# Substitutions at the interface of a nanobody with the protease Prp

## The starting design

The target is the ribosomal processing cysteine protease Prp from an unclassified Oscillospiraceae bacterium, possibly a single domain of it. The binder is a 114-residue nanobody, numbered sequentially along its chain. All structures here are computed, and every gain, loss or tie is an estimate rather than a measurement.

Target sequence: MIRATVYRRTADQSFKGLRILGHAGYEQYGKDIVCAGVSALVVNLVNAIEQLTDDPIVVQTDEAQGLIEFKFCRQAGHDATLLMQACIMGLEAIQQEHSDYIRLLFKEV

Starting nanobody: QVQLVESGGGLVQAEGSLRLSCLVSGDILGVRSMGWYRQAPGKQREFVARITVLGLTVYADSVRGRFTISKDNSKKTLYLQMGSLQPEDTAVYYCRLRAVDPYWGQGTQVTVSS

Folding the sequences together gives this model.
Amino acid sequence: MIRATVYRRTADQSFKGLRILGHAGYEQYGKDIVCAGVSALVVNLVNAIEQLTDDPIVVQTDEAQGLIEFKFCRQAGHDATLLMQACIMGLEAIQQEHSDYIRLLFKEV
Amino acid sequence: QVQLVESGGGLVQAEGSLRLSCLVSGDILGVRSMGWYRQAPGKQREFVARITVLGLTVYADSVRGRFTISKDNSKKTLYLQMGSLQPEDTAVYYCRLRAVDPYWGQGTQVTVSS
């Protein structure tokens, strides 16, 4: 089970970051495809924020756990927010088709 | 406190090569994007190259194909391999770590003679 957590600020629901856990490993045929799709979306999101926006982020990874986590260092601007929304849309679509392999959660912090 | 220490600069003939190193002290190496900037005499500091935490590289048009940015997280070191050097590459080269308040090194001089 891949666990995707979107962090939101309690006060205004703005995005604070995203965590993916368990996107690594090739245990089952269907899970391998879901892991590849989730990894592509999240890797692209992190790179796009760093290259296309001025919003600084802190990124942490752990290959053994299949962990990618990033957090905005300050409130995300318009473009970074749009990139987050696009990634979340993709993750929701994967969850709709493969609900046994991915769980998307929202956490207020 | 994070410190950035550049090394590897010097005098080199045109078409030569140099490798710059940036040693990063502190506990935030590998979690932030890093880059190289340069400043020629009488000019503003300009972007040279950047590497994201996940390893995507971006180059200024003037150096694309000639310079290669890389990093080694285990050695806490950022690199810039500079090839096909020209006199216009003469500058002080600065290492930069991206943060809310960016960290800069003191710079290393690169001089390319014709």
């Amino acid at each position: 089970m891949i666990r995707a957590t979107v962090y939101r600020r309690t006060a205004d629901q703005s995005f604070k970051g995203l965590r993916i856990l368990g996107h690594a490993g090739y245990e089952q045929y269907g899970k391998d495809i879901v892991c590849a799709g989730v990894s592509a979306l999240v890797v692209n999101l992190v790179n796009a924020i760093e290259q296309l926006t001025d919003d600084p982020i802190v990124v942490q990874t752990d290959e053994a756990q299949g962990l990618i986590e990033f957090k905005f260092c300050r409130q995300a601007g318009h473009d970074a927010t749009l990139l987050m929304q696009a990634c979340i849309m993709g993750l929701e679509a994967i969850q709709q088709e493969h609900s046994d392999y991915i769980r998307l959660l929202f956490k207020e912090v | 406190q994070v410190q950035l220490v550049e090394s590897g600069g010097g005098l080199v003939q045109a078409e030569g090569s140099l490798r710059l190193s940036c040693l990063v002290s502190g506990d935030i190496l590998g979690v932030r994007s890093m880059g190289w900037y340069r400043q020629a005499p009488g000019k503003q500091r300009e972007f040279v190259a950047r590497i994201t935490v996940l390893g995507l590289t971006v180059y200024a048009d003037s150096v694309r194909g000639r310079f290669t940015i890389s990093k080694d997280n285990s050695k806490k070191t950022l690199y810039l391999q500079m090839g096909s050097l020209q006199p216009e590459d003469t500058a002080v080269y600065y290492c930069r770590l991206r943060a809310v308040d960016p960290y800069w090194g003191q710079g290393t001089q690169v001089t390319v003679s014709s």

The nanobody sits against a target helix carrying Val43, Val46, Asn47, Glu50 and Gln51, the following loop, and a strand carrying Val58 and Val59. In CDR1, Val31 and Arg32 rest on that strand, and Val31 forms a backbone-to-backbone hydrogen bond with target Val59.

CDR2 covers the helix. Its Thr52 hydrogen-bonds to target Asn47, its Val53 backbone bonds to target Glu50, and its Leu54 lies on target Val43 and Val46. The binder's Leu56 and Val58 both touch target Gln51. In CDR3, Arg98 bonds to the backbone of target Glu50 and Thr53, while Val100 meets target Cys73.

Substitutions always refer to the binder. Each mutant is built from, and compared with, the best design so far, called the incumbent.

## Loops facing the helix and strand

The Ser33Asn/Ala99Gly mutant is predicted to bind worse than the starting design. Ser33 in CDR1 and Ala99 in CDR3 only graze target Glu50 and Pro56, respectively, yet the mutant has no reliable docked position. Glycine may loosen CDR3, but the two effects cannot be separated.

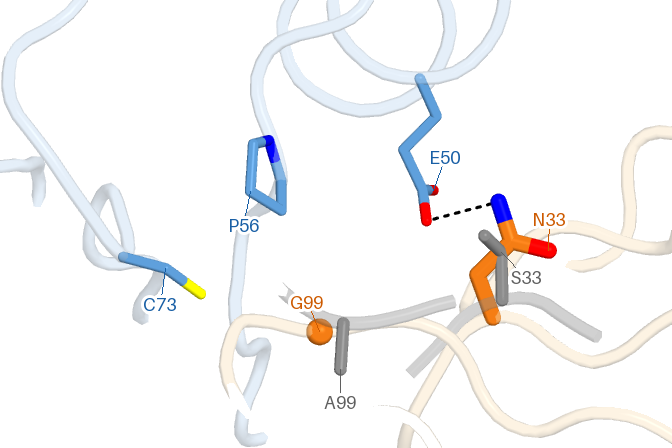
Ser33Asn/Ala99Gly is shown near target Glu50, Pro56 and Cys73, with old side chains gray, new ones orange and target residues blue. These views use one predicted model apiece and draw its polar contacts as dashes; the discussion ignores those that don't recur across predictions.

Against the target, Val31Asn/Val58Leu performs far better in the model and becomes the incumbent. Asn31 keeps the backbone bond to target Val59 and still leans on target Val58, although it stops packing against Val59. Leu58 touches target Gln51 as valine did. Binder Leu56 and Arg98 lose contact with target Gln51 and Asp54, respectively. The contacts do not explain the gain, and neither substitution can be credited alone.

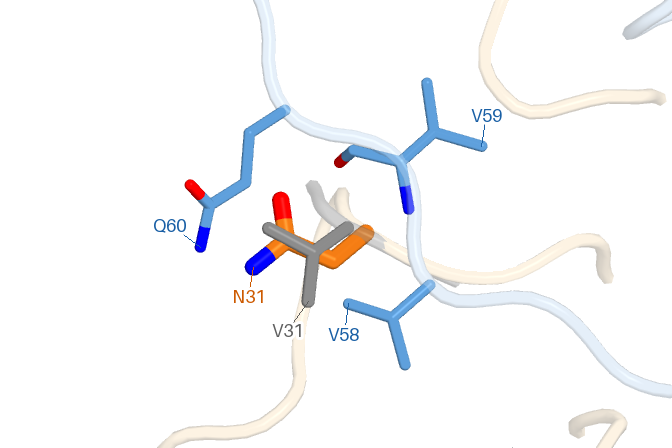
Val31Asn is shown beside target Val58, Val59 and Gln60.

With Val53Ser included, the binder is expected to outbind the incumbent, and the substitution is carried forward. Serine retains the backbone bond to target Glu50 and the contact with target Val59, while replacing packing against Glu50 with a further hydrogen bond. A hydroxyl is a good partner for a carboxylate, which may outweigh Asn31 slipping off target Val58.

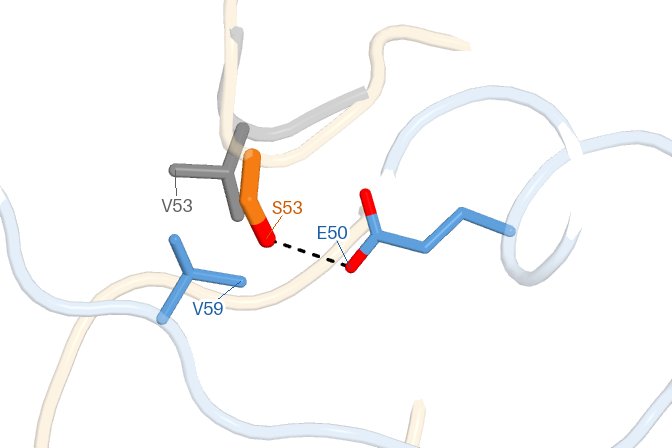
Val53Ser is shown with target Glu50 and Val59.

Under Ser33Lys, predicted binding is impaired. Ser33 rests against target Glu50. Lysine keeps that contact and bonds to the backbone of target Glu50 and Thr53, but binder Arg98 loses those same bonds and turns to target Asp54. Lysine appears to displace the arginine, and new salt bridges from binder Arg96 and Arg98 to Asp54 do not compensate.

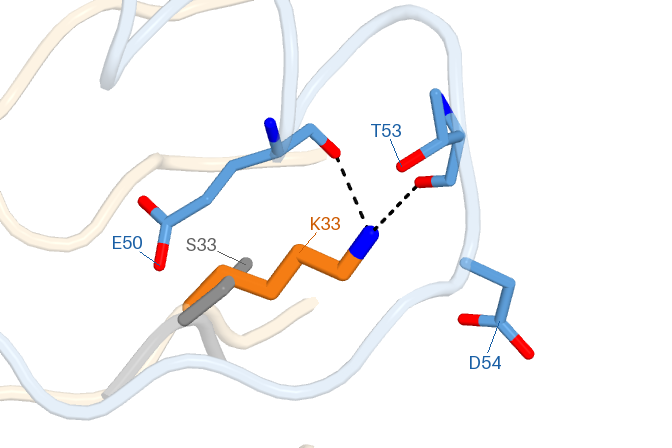
Ser33Lys is shown with target Glu50, Thr53 and Asp54.

Computation places Ser53Tyr/Leu56Ile far below the incumbent. Ser53 bonds to target Glu50 and Leu56 lies on target Asn47, whereas the mutant cannot be placed with confidence. A tyrosine ring may be too large for the space between helix and strand, though isoleucine's branching near the backbone could also contribute.

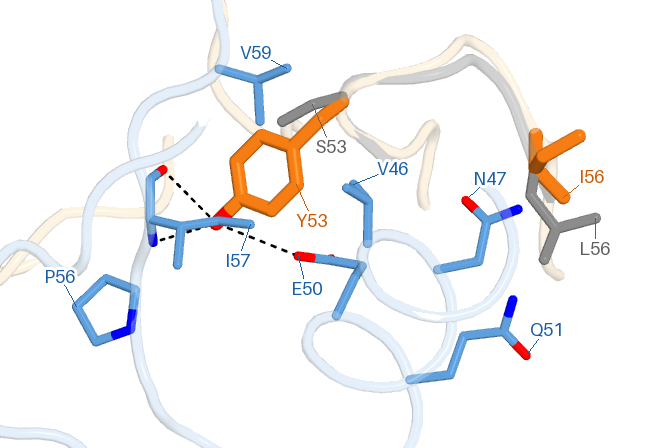
Ser53Tyr/Leu56Ile is shown among target Val46, Asn47, Glu50, Gln51 and Val59.

For Ser53Val/Thr57Pro, predicted affinity is higher, and this mutant takes over. Restored Val53 trades serine's extra hydrogen bond for packing on target Glu50. Pro57, like threonine, hardly reaches target Gln51, but binder Arg50 gains a bond to the Gln51 backbone and Thr52 settles against target Asn47. The mutant differs from the earlier Val31Asn/Val58Leu design only by the proline, so that residue appears beneficial, perhaps by stiffening CDR2.

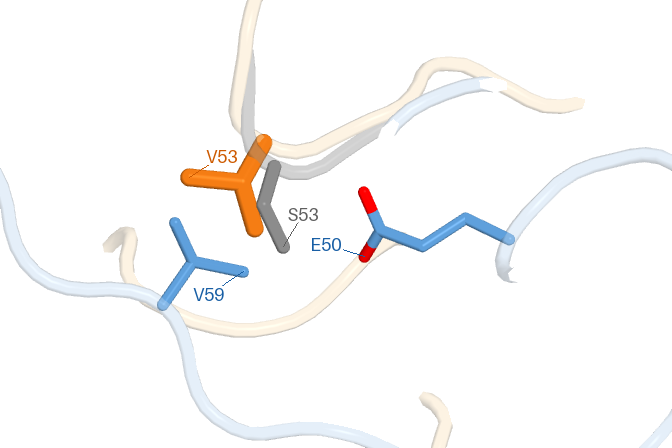
Ser53Val is shown with target Glu50 and Val59.

## CDR2 at target Asn47 and Gln51

The Arg50Gly mutant is judged far worse in predicted binding. Arg50 hydrogen-bonds to both the backbone and side chain of target Gln51. Glycine has no side chain to supply either bond, and no dependable pose emerges, suggesting that the arginine helps fix CDR2 on the helix.

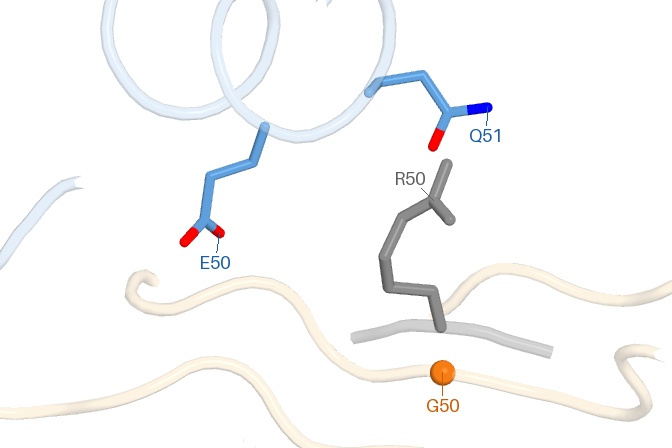
Arg50Gly is shown with target Glu50 and Gln51.

The Thr52Asn form also performs far worse in the model. Asparagine preserves the hydrogen bond to target Asn47 and contact with Glu50, but loses threonine's packing on target Asn47 and Gln51. In CDR1, Ser33 loses its hold on target Glu50 and Arg32 leaves target Val58, despite a new salt bridge from Arg98 to Glu50. Threonine's compact shape seems to matter along with its hydrogen bond.

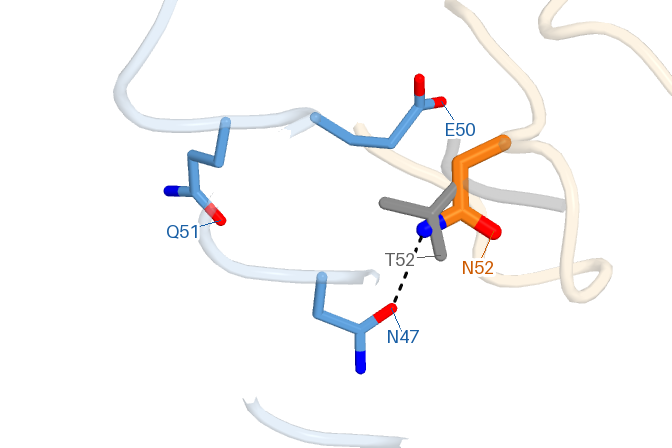
Thr52Asn is shown with target Asn47, Glu50 and Gln51.

With Ile51His, the binder is expected to fall far short of the incumbent. Ile51 only brushes target Gln51, and histidine makes no lasting contact. Neighbouring Arg50, however, loses both bonds to Gln51, and Ser33 exchanges its backbone bond to target Glu50 for a side-chain one. Isoleucine here usually faces the nanobody core, so it probably supports the loop from behind.

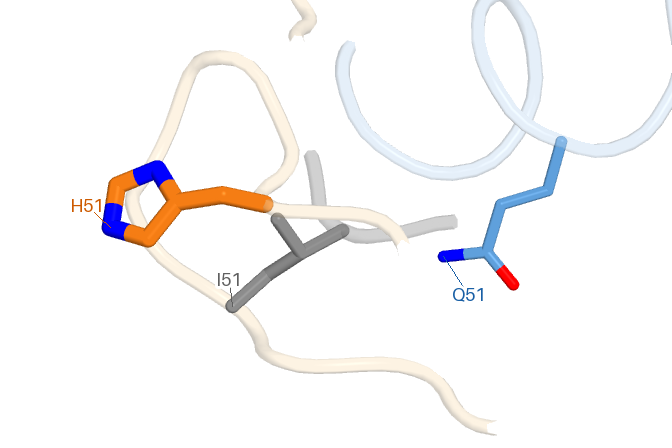
Ile51His is shown near target Gln51.

## CDR1 and CDR3 around the helix end

Under Ala99Ile, modelled binding is severely impaired. Both residues make only marginal contact with target Pro56. Adjacent Arg98 gains a salt bridge to target Asp54 but comes off Pro56, and binder Val53 stops packing on target Glu50. The larger, branched side chain may distort CDR3.

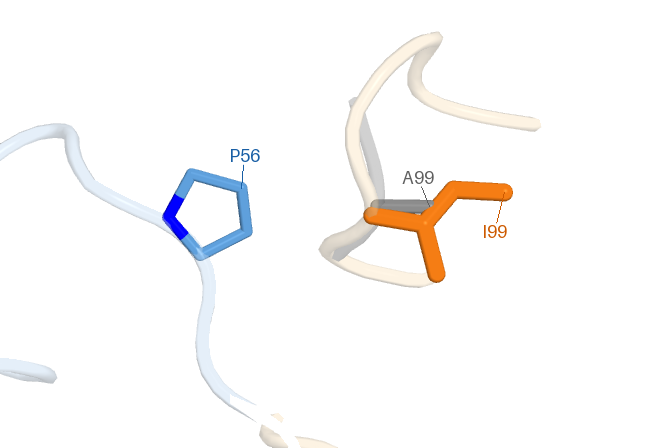
Ala99Ile is shown near target Pro56.

The prediction for Arg32Val falls below the incumbent. Valine packs against target Val58 as arginine does, and binder Asn31 gains a bond to the target Val59 backbone. However, Ser33 loses packing on target Glu50 and Arg98 loses it on target Pro56, so the cost may be indirect.

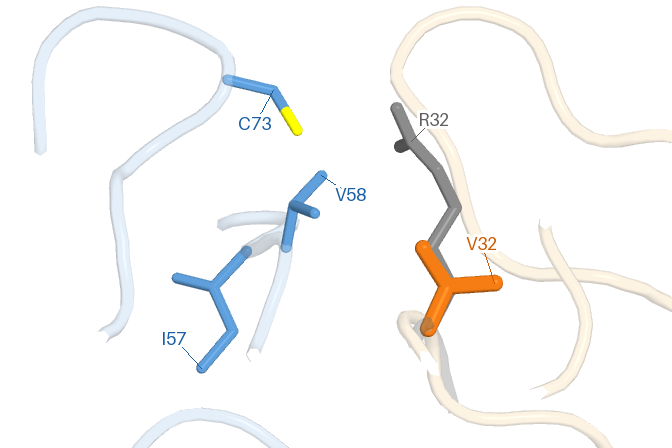
Arg32Val is shown with target Ile57, Val58 and Cys73.

For Ser33Phe/Thr52Arg, computed affinity is much lower, and no convincing complex forms. Both original residues lie against target Glu50, with Thr52 also touching target Asn47 and Gln51. Two bulky replacements probably crowd this region, although their separate contributions are unknown.

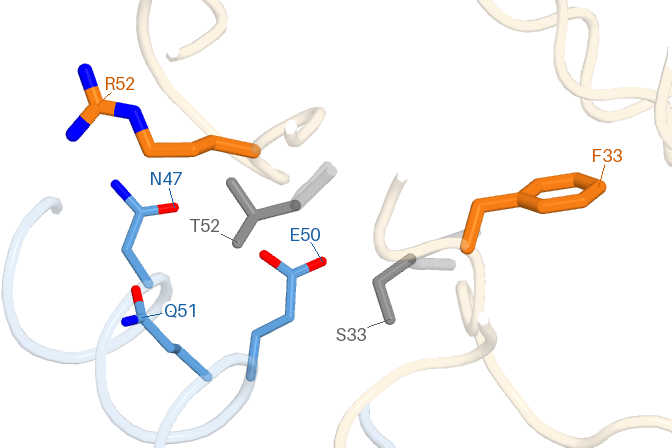
Ser33Phe/Thr52Arg is shown with target Asn47, Glu50 and Gln51.

The Ser33Leu mutant is predicted to bind better and becomes the incumbent. Leucine keeps serine's backbone bond and packing with target Glu50, while binder Arg50 gains packing on target Gln51 and Arg98 on target Asp54. Leucine can plausibly cover the aliphatic part of the glutamate without competing, as lysine appears to, for Arg98's hydrogen bonds.

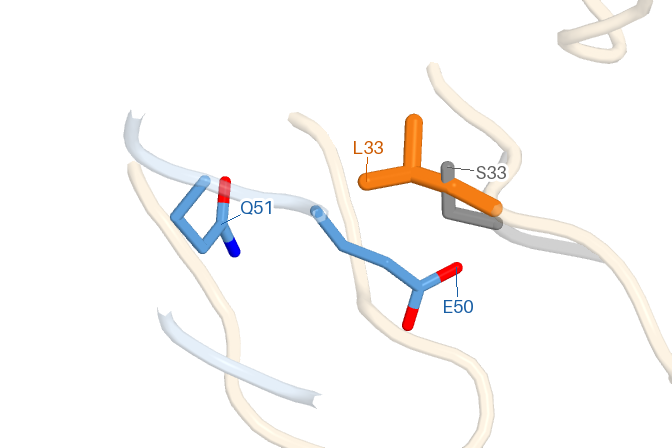
Ser33Leu is shown with target Glu50 and Gln51.

The Leu58Asp/Arg98Tyr form performs worse in the model. Aspartate gives up most of leucine's contact with target Gln51. Tyrosine finds no stable partner, forfeiting arginine's bonds to the backbone of target Glu50 and Thr53 and its packing on Asp54 and Pro56. Binder Asn31 also leaves target Val58. Either substitution could account for the decline.

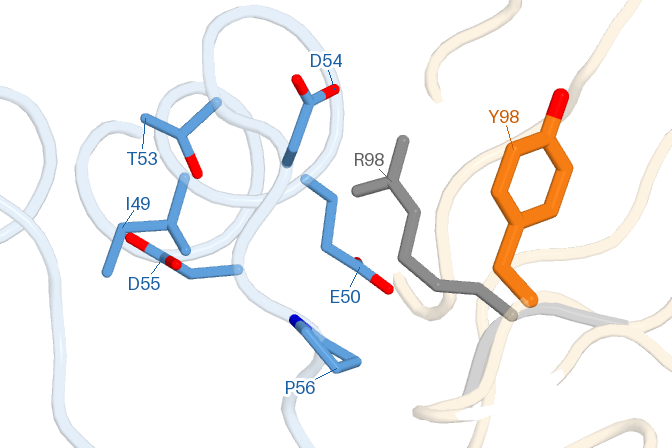
Arg98Tyr is shown with target Glu50, Thr53, Asp54 and Pro56.

## Contacts along the helix face

With Arg50Val/Leu54Met, the binder is expected to underperform the incumbent by a wide margin, and its placement is uncertain. Valine cannot reproduce arginine's hydrogen bonds to target Gln51, while methionine replaces the leucine seated on target Val43 and Val46. Since Arg50Gly alone also undermines the pose, methionine need not be the cause.

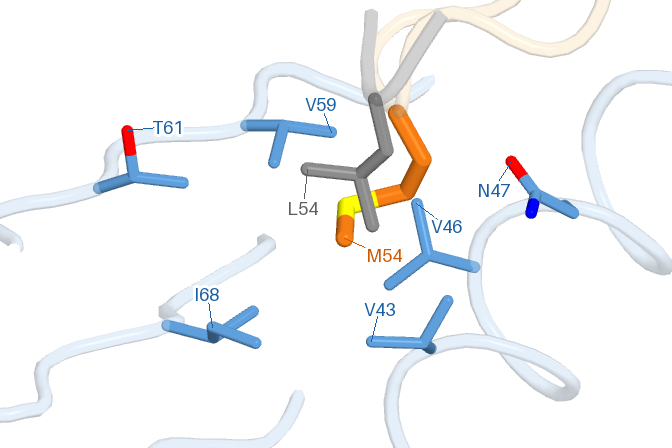
Leu54Met, laid onto the incumbent's pose, is shown with target Val43, Val46, Asn47 and Val59.

Under Asn31Ala/Arg50Ser, predicted binding is weakened. Alanine keeps the backbone bond to target Val59 but no longer reaches target Val58. Serine bonds to the side chain of target Gln51, without arginine's packing or its bond to the Gln51 backbone. That remaining bond may explain why this mutant still docks when those with glycine or valine at position 50 do not dock reliably.

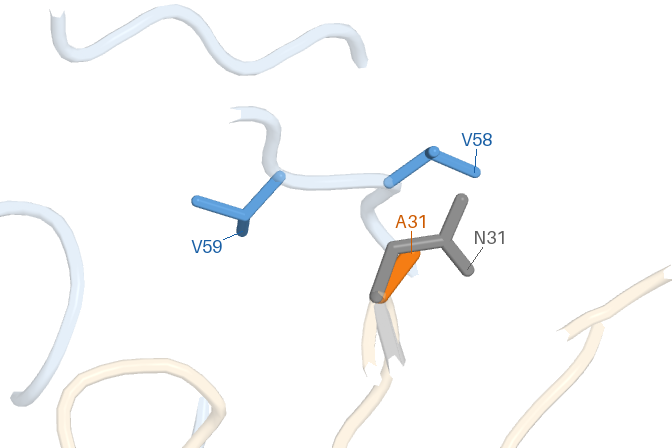
Asn31Ala is shown with target Val58 and Val59.

Modelling puts Leu33Asn/Arg98Pro far below the incumbent. Asparagine maintains leucine's contacts with target Glu50 and adds a bond to its backbone. Proline, which cannot donate hydrogen bonds, loses those to target Glu50 and Thr53 and only skims Pro56, while binder Arg50 stops packing on target Gln51. Losing Arg98 is a plausible cause, but neither substitution is tested alone.

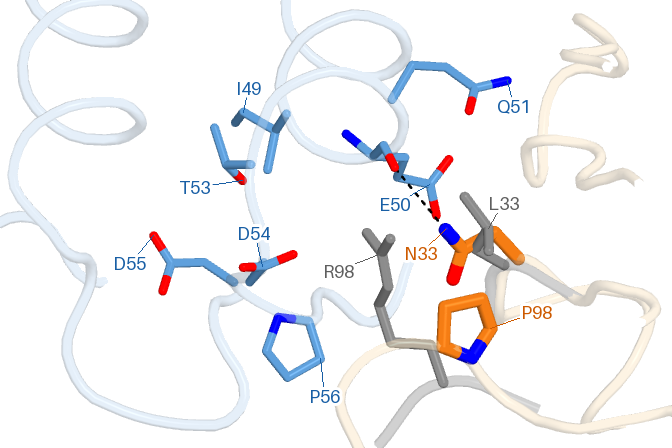
Leu33Asn/Arg98Pro is shown with target Glu50, Gln51, Thr53, Asp54 and Pro56.

For Thr52Phe, predicted affinity is far lower, with no trustworthy pose. Phenylalanine cannot make threonine's hydrogen bond to target Asn47, and its ring probably does not fit among target Asn47, Glu50 and Gln51. Together with the asparagine and arginine mutants, this suggests a tightly confined site.

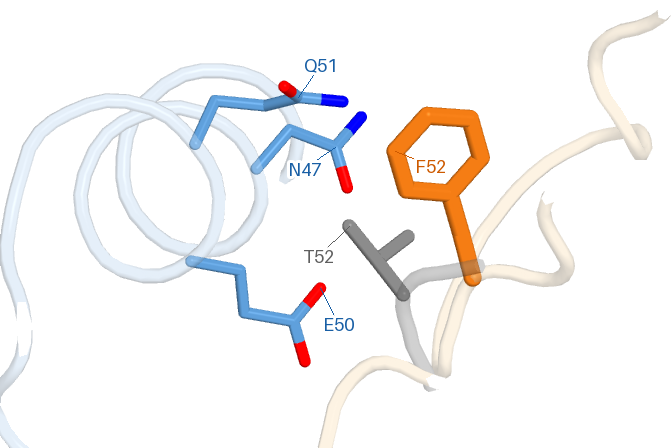
Thr52Phe is shown with target Asn47, Glu50 and Gln51.

The Leu54Lys/Leu58Phe mutant is judged far worse in the model and likewise lacks a well-defined pose. Lysine would bring a charge to nonpolar target Val43 and Val46, and phenylalanine would add bulk where leucine meets target Gln51. Either could disrupt the fit.

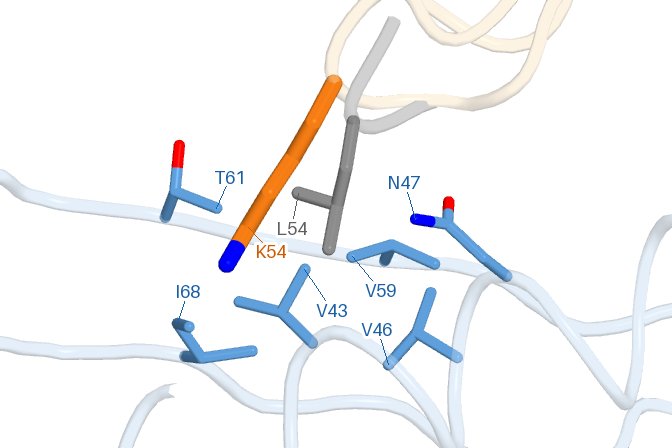
Leu54Lys, laid onto the incumbent's pose, is shown with target Val43, Val46, Asn47 and Val59.

## What the predictions favor

The best design carries Val31Asn/Ser33Leu/Thr57Pro/Val58Leu. It is predicted to bind far better than the starting nanobody, and its interface is modelled with confidence.

Final nanobody: QVQLVESGGGLVQAEGSLRLSCLVSGDILGNRLMGWYRQAPGKQREFVARITVLGLPLYADSVRGRFTISKDNSKKTLYLQMGSLQPEDTAVYYCRLRAVDPYWGQGTQVTVSS

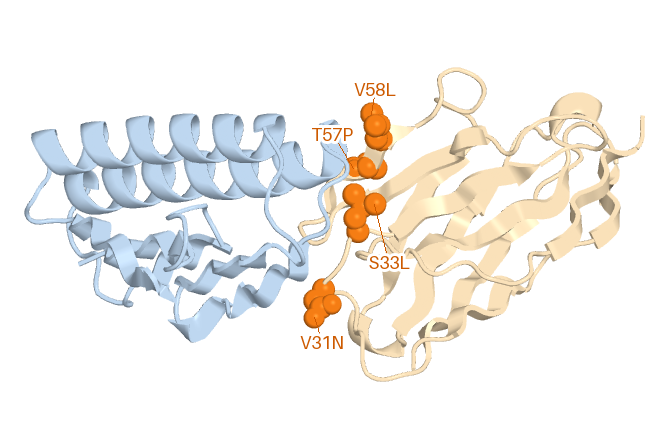
The whole final complex is shown with the target pale blue, the binder pale orange and side chains that differ from the start as orange spheres.

The predictions favor an interface centred on target Asn47, Glu50 and Gln51. Binder position 52 suits a compact threonine that both bonds and packs. Position 50 suits an arginine that reaches the backbone and side chain of target Gln51. Leu33 covers target Glu50, leaving binder Arg98 to bond to backbone groups at the helix end, although Arg98 is only ever replaced alongside another residue. Position 53 accommodates valine or serine, each bonding to Glu50 through its backbone.

Around this centre, the favored design keeps Leu54 on target Val43 and Val46, Leu56 and Leu58 along the helix, and Asn31 paired by its backbone with target Val59. The evidence for these comes from paired substitutions. Single changes support keeping binder Arg32, Ile51 and Ala99, and Pro57 also appears helpful. The last three hardly touch the target and probably act through loop shape.

The models disfavor larger side chains at binder positions 52 and 99, lysine at 33, histidine at 51 and removal of Arg50. Extra salt bridges to target Glu50 or Asp54 appear only in mutants with weaker predicted binding, so they are a poor trade for close packing and hydrogen bonds to the target's backbone.